Side-chain swaps in a nanobody against a DUF4936 protein

The target was a DUF4936 domain-containing protein from Burkholderiales, possibly just one domain of it.

Target sequence: MSDDFAALTATLPRSLFVYYRVPLAHQAAAREAINEIQQRLHEEHPGLTTRLMQRADTLEGSPEATWMEVYEHPNGVNAACEARLRDLADALPQGLIGARHVETFCPMASGL

Starting nanobody: EVQLVESGGGLVQAGGSLRLSCVASGITLGNRLKAWYRQPPGNERDWVATIIAKYTLYADSVKGRFTVSRDNAKNTLYLQMNSLEPEDTATYYCWDQWHRIWGQGTLVTVSS

Predicted structure:
């Protein structure tokens, strides 16, 4: 069953949102490691915008923080960039950060 | 040509110490992520230690016994291994995250 809605959303620039848990003891090292990955992607993908954020409403006493990486590009984050991010992240030391969860979003298709 | 060359392995009695070296050529170590891994006989390669900028991280099995460091003047990564146990017997490899390069490995055998 074809769906013109899926075809329409495929033309919009997509962004990646990547989140995971980070043990508090690892935050400084993890920050440097993610900065290194993001620097590499900037060099390889001109125009890429990256951010690294943390959950603002973390429960008191939690042994872990939750981080969000955001990747945006005016023309959308392409498959090569996404694959490269995965390769670089897969090479990180085991246990530095938790399992990475990737979500893909595009702008709402509205000219209002 | 970019290379990493490990040395300093050998046979040591349990409780002893060894210092491994990993000399880089064709690249500079800098402050970027470097790591030590080890492959016990008949097993998969396991993460041991990571250094990135001024931060170090260790696998639980080696914490307090192993110390990773680097000397950028000598372009050399070190792993100081103290209080060695038979379970530390493995081929030890250095890893450069940025260039995705392994060394050839150096064998450490810890006898009881």
């Amino acid at each position: 069953m074809s769906d013109d809605f899926a075809a329409l959303t495929a033309t919009l620039p997509r962004s990646l949102f990547v989140y995971y848990r980070v043990p508090l003891a690892h935050q400084a090292a993890a920050r440097e490691a993610i900065n290194e990955i993001q620097q590499r992607l900037h060099e390889e993908h001109p125009g890429l915008t990256t951010r690294l954020m943390q959950r603002a409403d973390t429960l008191e006493g939690s042994p872990e923080a939750t981080w969000m990486e955001v990747y945006e590009h005016p023309n959308g984050v392409n498959a090569a960039c996404e694959a490269r991010l995965r390769d670089l992240a897969d090479a990180l030391p085991q246990g530095l950060i938790g399992a990475r969860h990737v979500e893909t979003f595009c702008p709402m298709a509205s000219g209002l | 040509e970019v290379q990493l060359v490990e040395s300093g392995g050998g046979l040591v009695q349990a409780g002893g110490s060894l210092r491994l070296s990993c000399v880089a050529s064709g690249i500079t170590l800098g402050n970027r992520l470097k790591a030590w891994y080890r492959q016990p006989p008949g097993n998969e390669r396991d993460w041991v230690a990571t250094i990135i900028a001024k931060y170090t991280l260790y696998a639980d099995s080696v914490k307090g016994r192993f110390t990773v460091s680097r000397d950028n003047a000598k372009n050399t990564l070190y792993l100081q291994m103290n209080s060695l146990e038979p379970e530390d017997t493995a081929t030890y490899y250095c890893w450069d995250q940025w260039h995705r390069i392994w060394g050839q490995g150096t064998l450490v055998t810890v006898s009881s």

The site comprised target helix residues between Ala28 and Glu43 and between Arg84 and Ala91, plus a loop from Leu92 to Leu96. Numbering ran sequentially along each chain, without an antibody scheme. All structures and binding changes here were computed, and none was measured. Each design was made from the best so far, the incumbent, and compared with it.

One would expect the first design, Leu33Ser with Thr50Arg, to bind far more weakly than the start. In the binder's CDR1, Leu33 had made a backbone hydrogen bond to target Glu36, while Thr50 in CDR2 had rested on target Pro93. The variant could not be placed reliably. A charged arginine may have suited the nonpolar proline poorly, but the swaps were not separated.

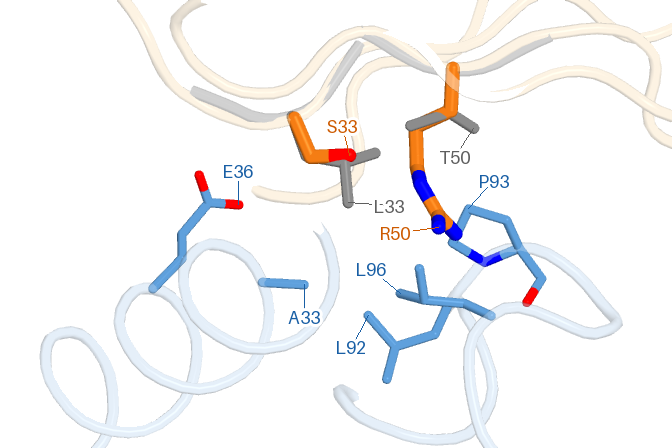
Leu33Ser and Thr50Arg, laid onto the earlier pose, with old side chains gray, new ones orange, and target residues including Glu36 and Pro93 blue. These views use one predicted model apiece and draw its polar contacts as dashes; a bond that most other predictions lack is treated as absent in the text.

For Ala53Gly with Tyr55Phe, the prediction was much looser binding. In CDR2, Ala53 had touched target Glu32, and Tyr55 had covered Ala28, Ala29 and Glu32. No dependable pose remained. Glycine removed a methyl group and may have made the loop too flexible.

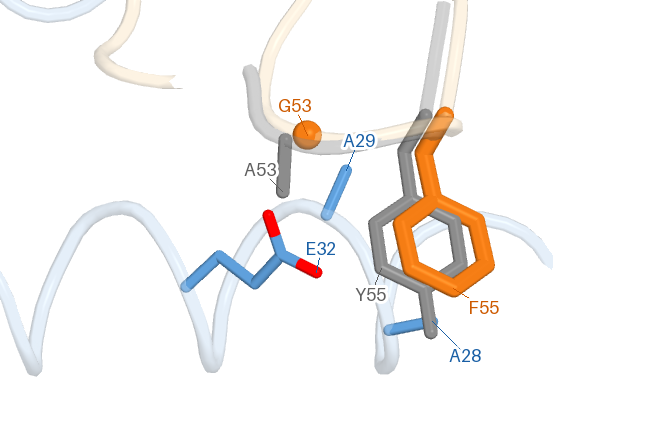
Ala53Gly and Tyr55Phe beside target Ala28, Ala29 and Glu32.

The short version for Ile52Tyr with Arg100Glu: likely worse binding. Ile52 in CDR2 had sat against target Ala29, Glu32 and Ala33. Arg100 in CDR3 had hydrogen-bonded to the backbone of target Asp87, though near the like-charged Arg84. Reversing that charge looked attractive, but the pose became uncertain, perhaps because tyrosine crowded the helix.

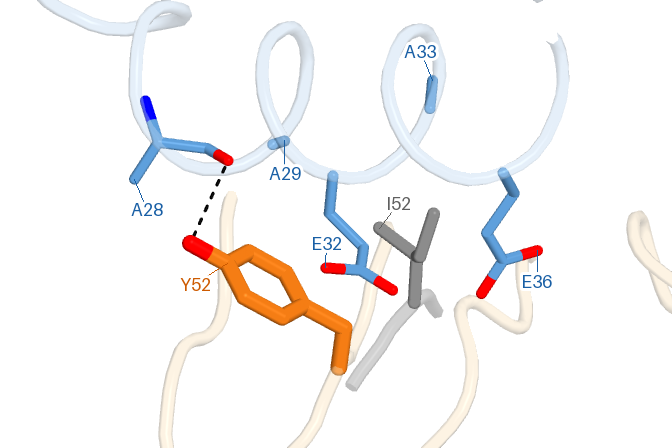
Ile52Tyr beside target Ala29, Glu32 and Ala33.

Thr50Phe with Tyr55Leu stood far below the incumbent in predicted binding. The pair put a large ring where threonine had met target Pro93 and removed the ring over target Ala28 and Ala29. Either swap could have spoiled the fit, and no convincing arrangement emerged.

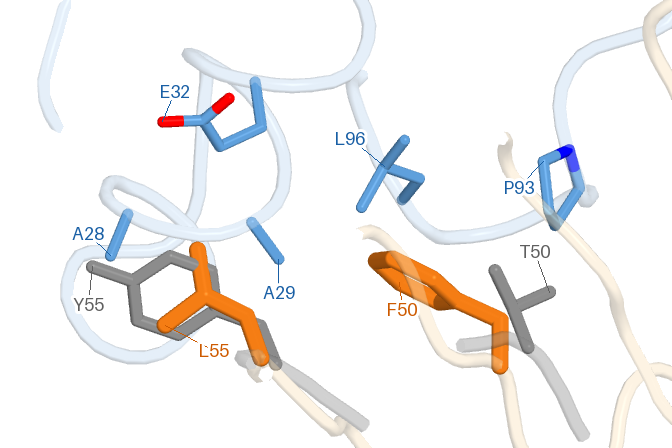
Thr50Phe and Tyr55Leu with target Ala28, Ala29, Glu32 and Pro93.

One would expect Leu33Trp to bind more tightly than the incumbent. Tryptophan kept the backbone hydrogen bond to target Glu36 and added contact with Ala33, Glu36, Ile37, Ala91, Leu92 and Pro93. Its broad ring apparently filled a mostly nonpolar space that leucine had left unused, outweighing the loss of binder Ile52's contact with target Ala29. This design became the incumbent.

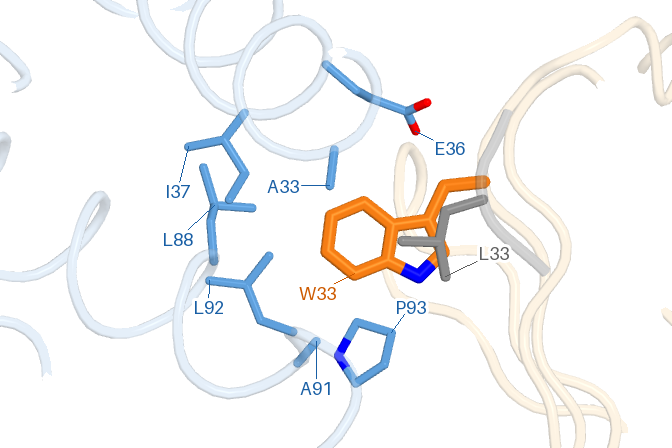
Leu33Trp among target Ala33, Glu36, Ile37, Ala91, Leu92 and Pro93.

With Thr50Ile and Leu57Val, modelled binding was much looser. Thr50 had met target Pro93, and Leu57 in CDR2 had reached target Leu96. Both replacements were hydrophobic, yet the pose was unresolved, suggesting that shape mattered along this loop.

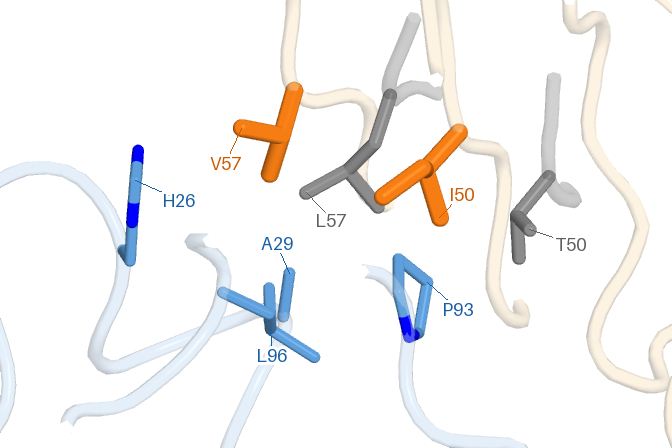
Thr50Ile and Leu57Val near target Pro93 and Leu96.

Ile52Val, in short, meant likely far worse binding. Isoleucine had lain against target Glu32 and Ala33, and removing a single carbon left no trustworthy pose. Its full length seemed necessary to seat CDR2 on the helix.

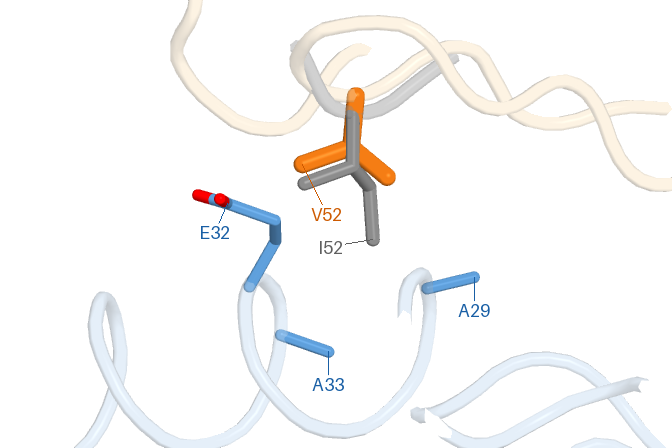
Ile52Val, laid onto the earlier pose, beside target Ala29, Glu32 and Ala33.

The pair Ala53Asp and Tyr55Phe was predicted to underperform the incumbent by a wide margin. The binder shifted: residue 53 left target Glu32 for Ala28 and Ala29, and residue 55 moved from the helix to His26, Pro93, Gly95 and Leu96. Binder Trp33 lost its hold on target Glu36 and Ile37. Repulsion between the new aspartate and Glu32 was a plausible cause.

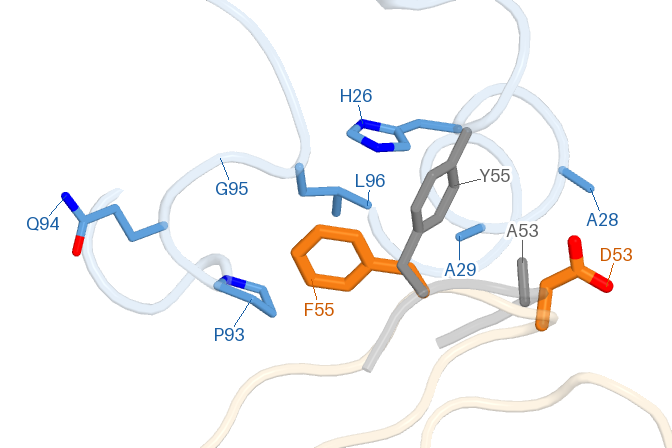
Ala53Asp and Tyr55Phe with target His26, Ala28, Ala29, Pro93 and Leu96.

One would expect Leu57Phe to bind far more weakly. The ring kept leucine's contact with target Leu96 and added His26, Ala29 and Pro93. Elsewhere, however, binder Trp33, Tyr55 and Arg100 lost packing against target Glu36, Glu32 and Asp87, respectively. The extra bulk seemed to gain local contact by unseating the rest of the interface.

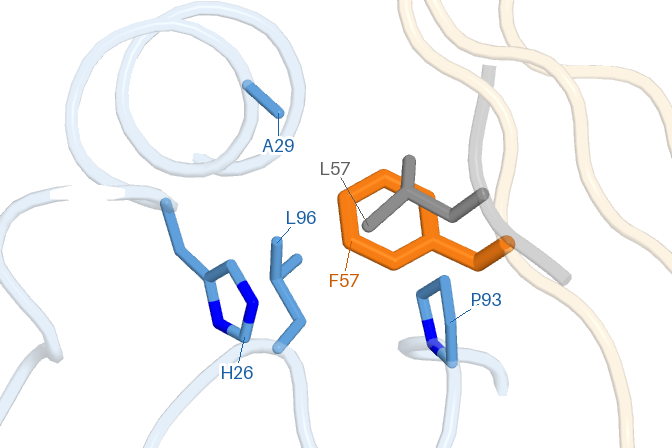
Leu57Phe among target His26, Ala29, Pro93 and Leu96.

For Trp95Arg, the computed result was much looser binding. Trp95, at the start of CDR3, had only grazed target Ala91, and arginine found no lasting partner. Binder Arg32 gained a salt bridge to target Glu36, but Trp33 lost its contacts there and Gln97 lost its hydrogen bond to the backbone of target Leu88. Trp95 may therefore have been supporting neighboring binder residues.

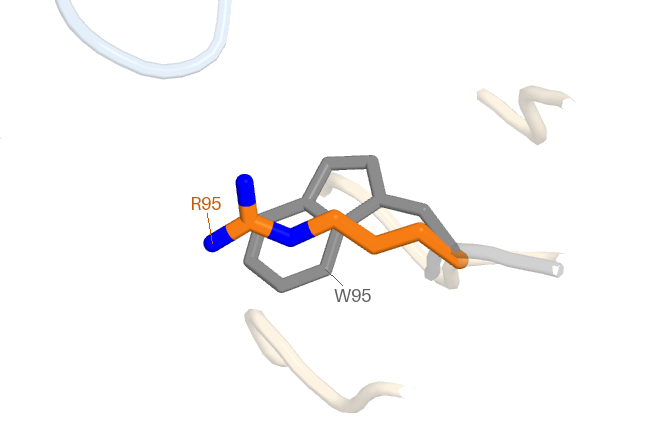
Trp95Arg, with no target residue close enough to be drawn.

The short version for Ala53Gln with Tyr55Phe: likely far better binding. Residue 53 still met target Glu32, and residue 55 still covered Ala28, Ala29 and Glu32, so the contacts did not explain the gain. This design differed from the Ala53Asp one only at position 53, showing that neutral glutamine was preferred to aspartate there. Both swaps were carried forward.

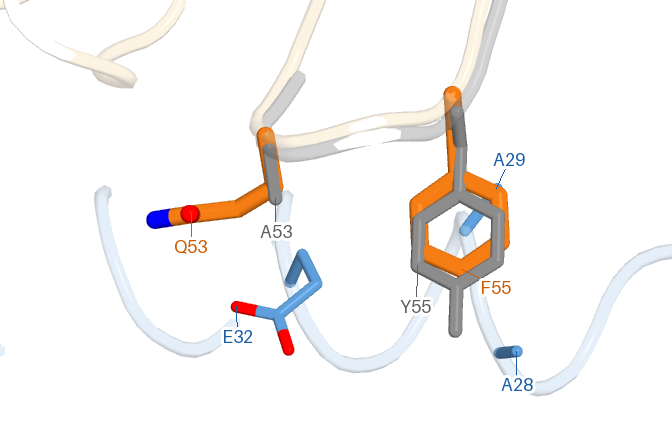
Ala53Gln and Tyr55Phe beside target Ala28, Ala29 and Glu32.

Arg32His with Thr50Trp fell far short of the incumbent in predicted binding. Arg32 in CDR1 had lain along target Glu36, and Thr50 against Pro93. The variant had no settled placement. Histidine offered the glutamate less reach and charge, and tryptophan was probably too large, though neither was tested alone.

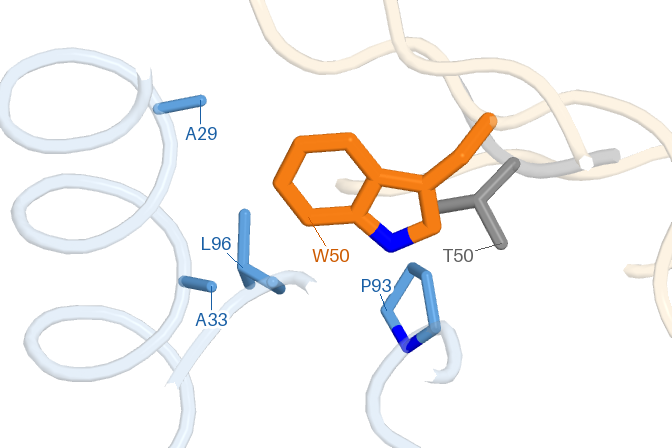
Thr50Trp near target Ala29, Ala33, Pro93 and Leu96.

One would expect Gln97Phe with Arg100Gln to bind more tightly. In CDR3, Phe97 traded glutamine's hydrogen bond to the backbone of target Leu88 for packing against Glu36, Ile37, Leu88 and Ala91. Gln100 gave up the bond to target Asp87 and only brushed Arg84 and Leu88, but removed a positive charge beside Arg84. Binder Trp98 lost contact with target Glu36, while Ile52 gained it. Nonpolar burial, reduced repulsion or both could explain the result, and this became the incumbent.

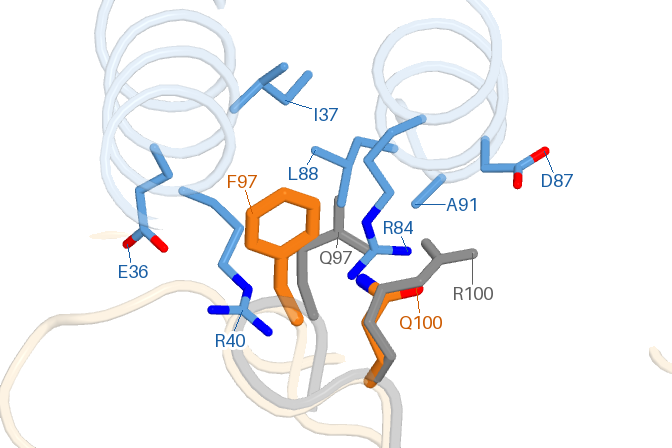
Gln97Phe and Arg100Gln among target Glu36, Ile37, Arg84, Asp87, Leu88 and Ala91.

With Gln53Ala and Phe55Tyr, modelled binding was about the same as the incumbent's. These reversions kept the same contacts with target Ala28, Ala29 and Glu32. The earlier advantage of glutamine and phenylalanine thus seemed to depend on the rest of the binder, or to be less certain than it had looked. The incumbent stayed.

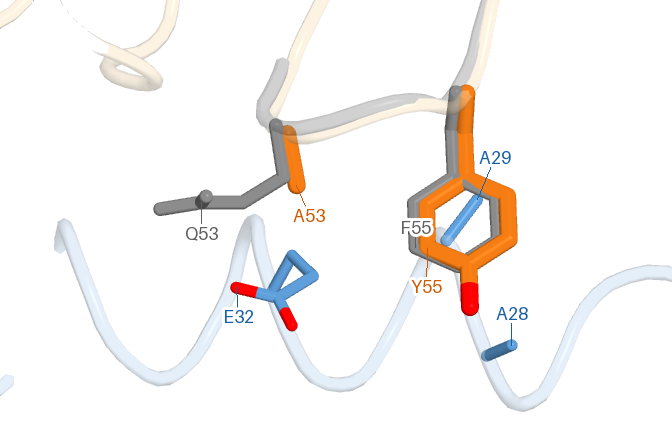
Gln53Ala and Phe55Tyr beside target Ala28, Ala29 and Glu32.

Asn31Phe with Phe55Lys, in brief, meant likely worse binding. Asn31 in CDR1 had skimmed target Glu36, and phenylalanine there made no stable contact. Lys55 kept target Ala28 and Ala29 but lost Glu32, despite their opposite charges. A flat ring probably suited this surface better, although the other swap may have contributed.

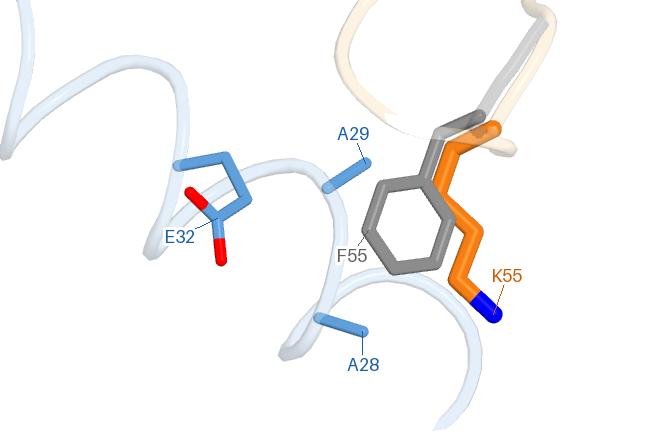
Phe55Lys beside target Ala28, Ala29 and Glu32.

Ile52Lys was predicted to underperform the incumbent severely. Isoleucine had fitted against target Glu32, Ala33 and Glu36, whereas lysine yielded no credible pose. Despite the two glutamates, this spot seemed to call for nonpolar packing against Ala33 and their carbon stems.

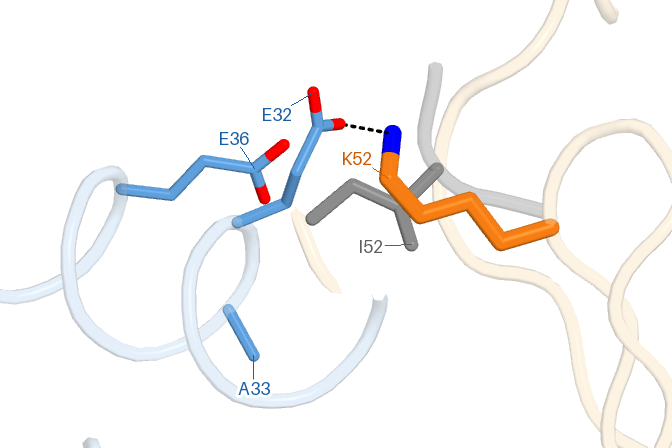
Ile52Lys beside target Glu32, Ala33 and Glu36.

One would expect Ile52Tyr with Leu57Lys to bind far more weakly. Ile52 had contacted target Glu32, Ala33 and Glu36, and Leu57 had touched Ala29. With a bulky ring and a charge in their places, the binder could not be positioned reliably, consistent with a narrow tolerance at position 52.

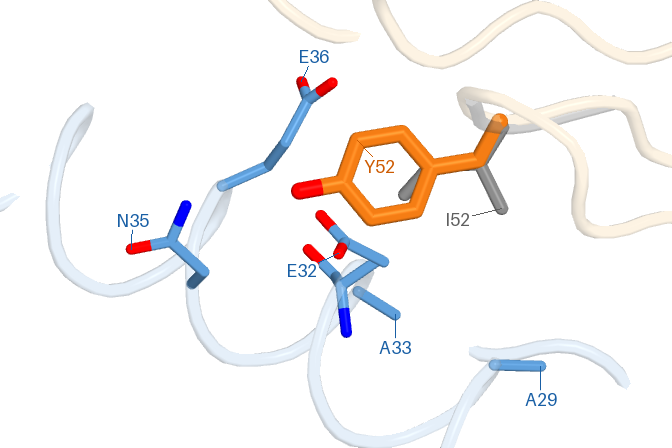
Ile52Tyr, laid onto the earlier pose, beside target Glu32, Ala33 and Glu36.

The best design overall carried Leu33Trp, Ala53Gln, Tyr55Phe, Gln97Phe and Arg100Gln. It had a confidently modelled interface and was predicted to bind far better than the start.

Final nanobody: EVQLVESGGGLVQAGGSLRLSCVASGITLGNRWKAWYRQPPGNERDWVATIIQKFTLYADSVKGRFTVSRDNAKNTLYLQMNSLEPEDTATYYCWDFWHQIWGQGTLVTVSS

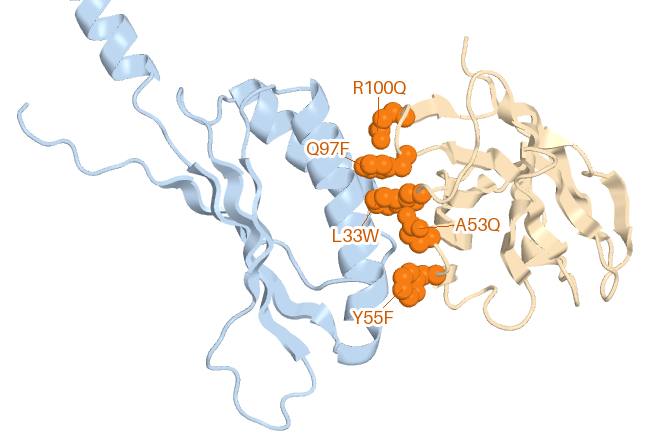
The final complex, with the target pale blue, the binder pale orange and side chains that differ from the start as orange spheres.

The predictions favored large aromatic side chains over the nonpolar patch around target Ile37 and Ala91. Binder Trp33 had the clearest support, having been tested alone, while Phe97 arrived together with a neutral Gln100 beside target Arg84. Around this center, Arg32 formed a salt bridge with target Glu36, and Trp95 appeared to provide support. Binder Trp47 against target Pro93 and Gln94, and Trp98 against Gln39 and Arg40, also contributed contacts but were never varied.

In CDR2, the predictions favored a close fit: isoleucine at 52, threonine at 50, leucine at 57, alanine or glutamine at 53, and phenylalanine or tyrosine at 55. They argued against shortening or charging position 52, a ring at 57, an acid at 53 and arginine at 95. Larger residues at 50 and tyrosine at 52 also fared poorly, though always alongside another swap. No charge introduced near an oppositely charged target residue brought a predicted gain.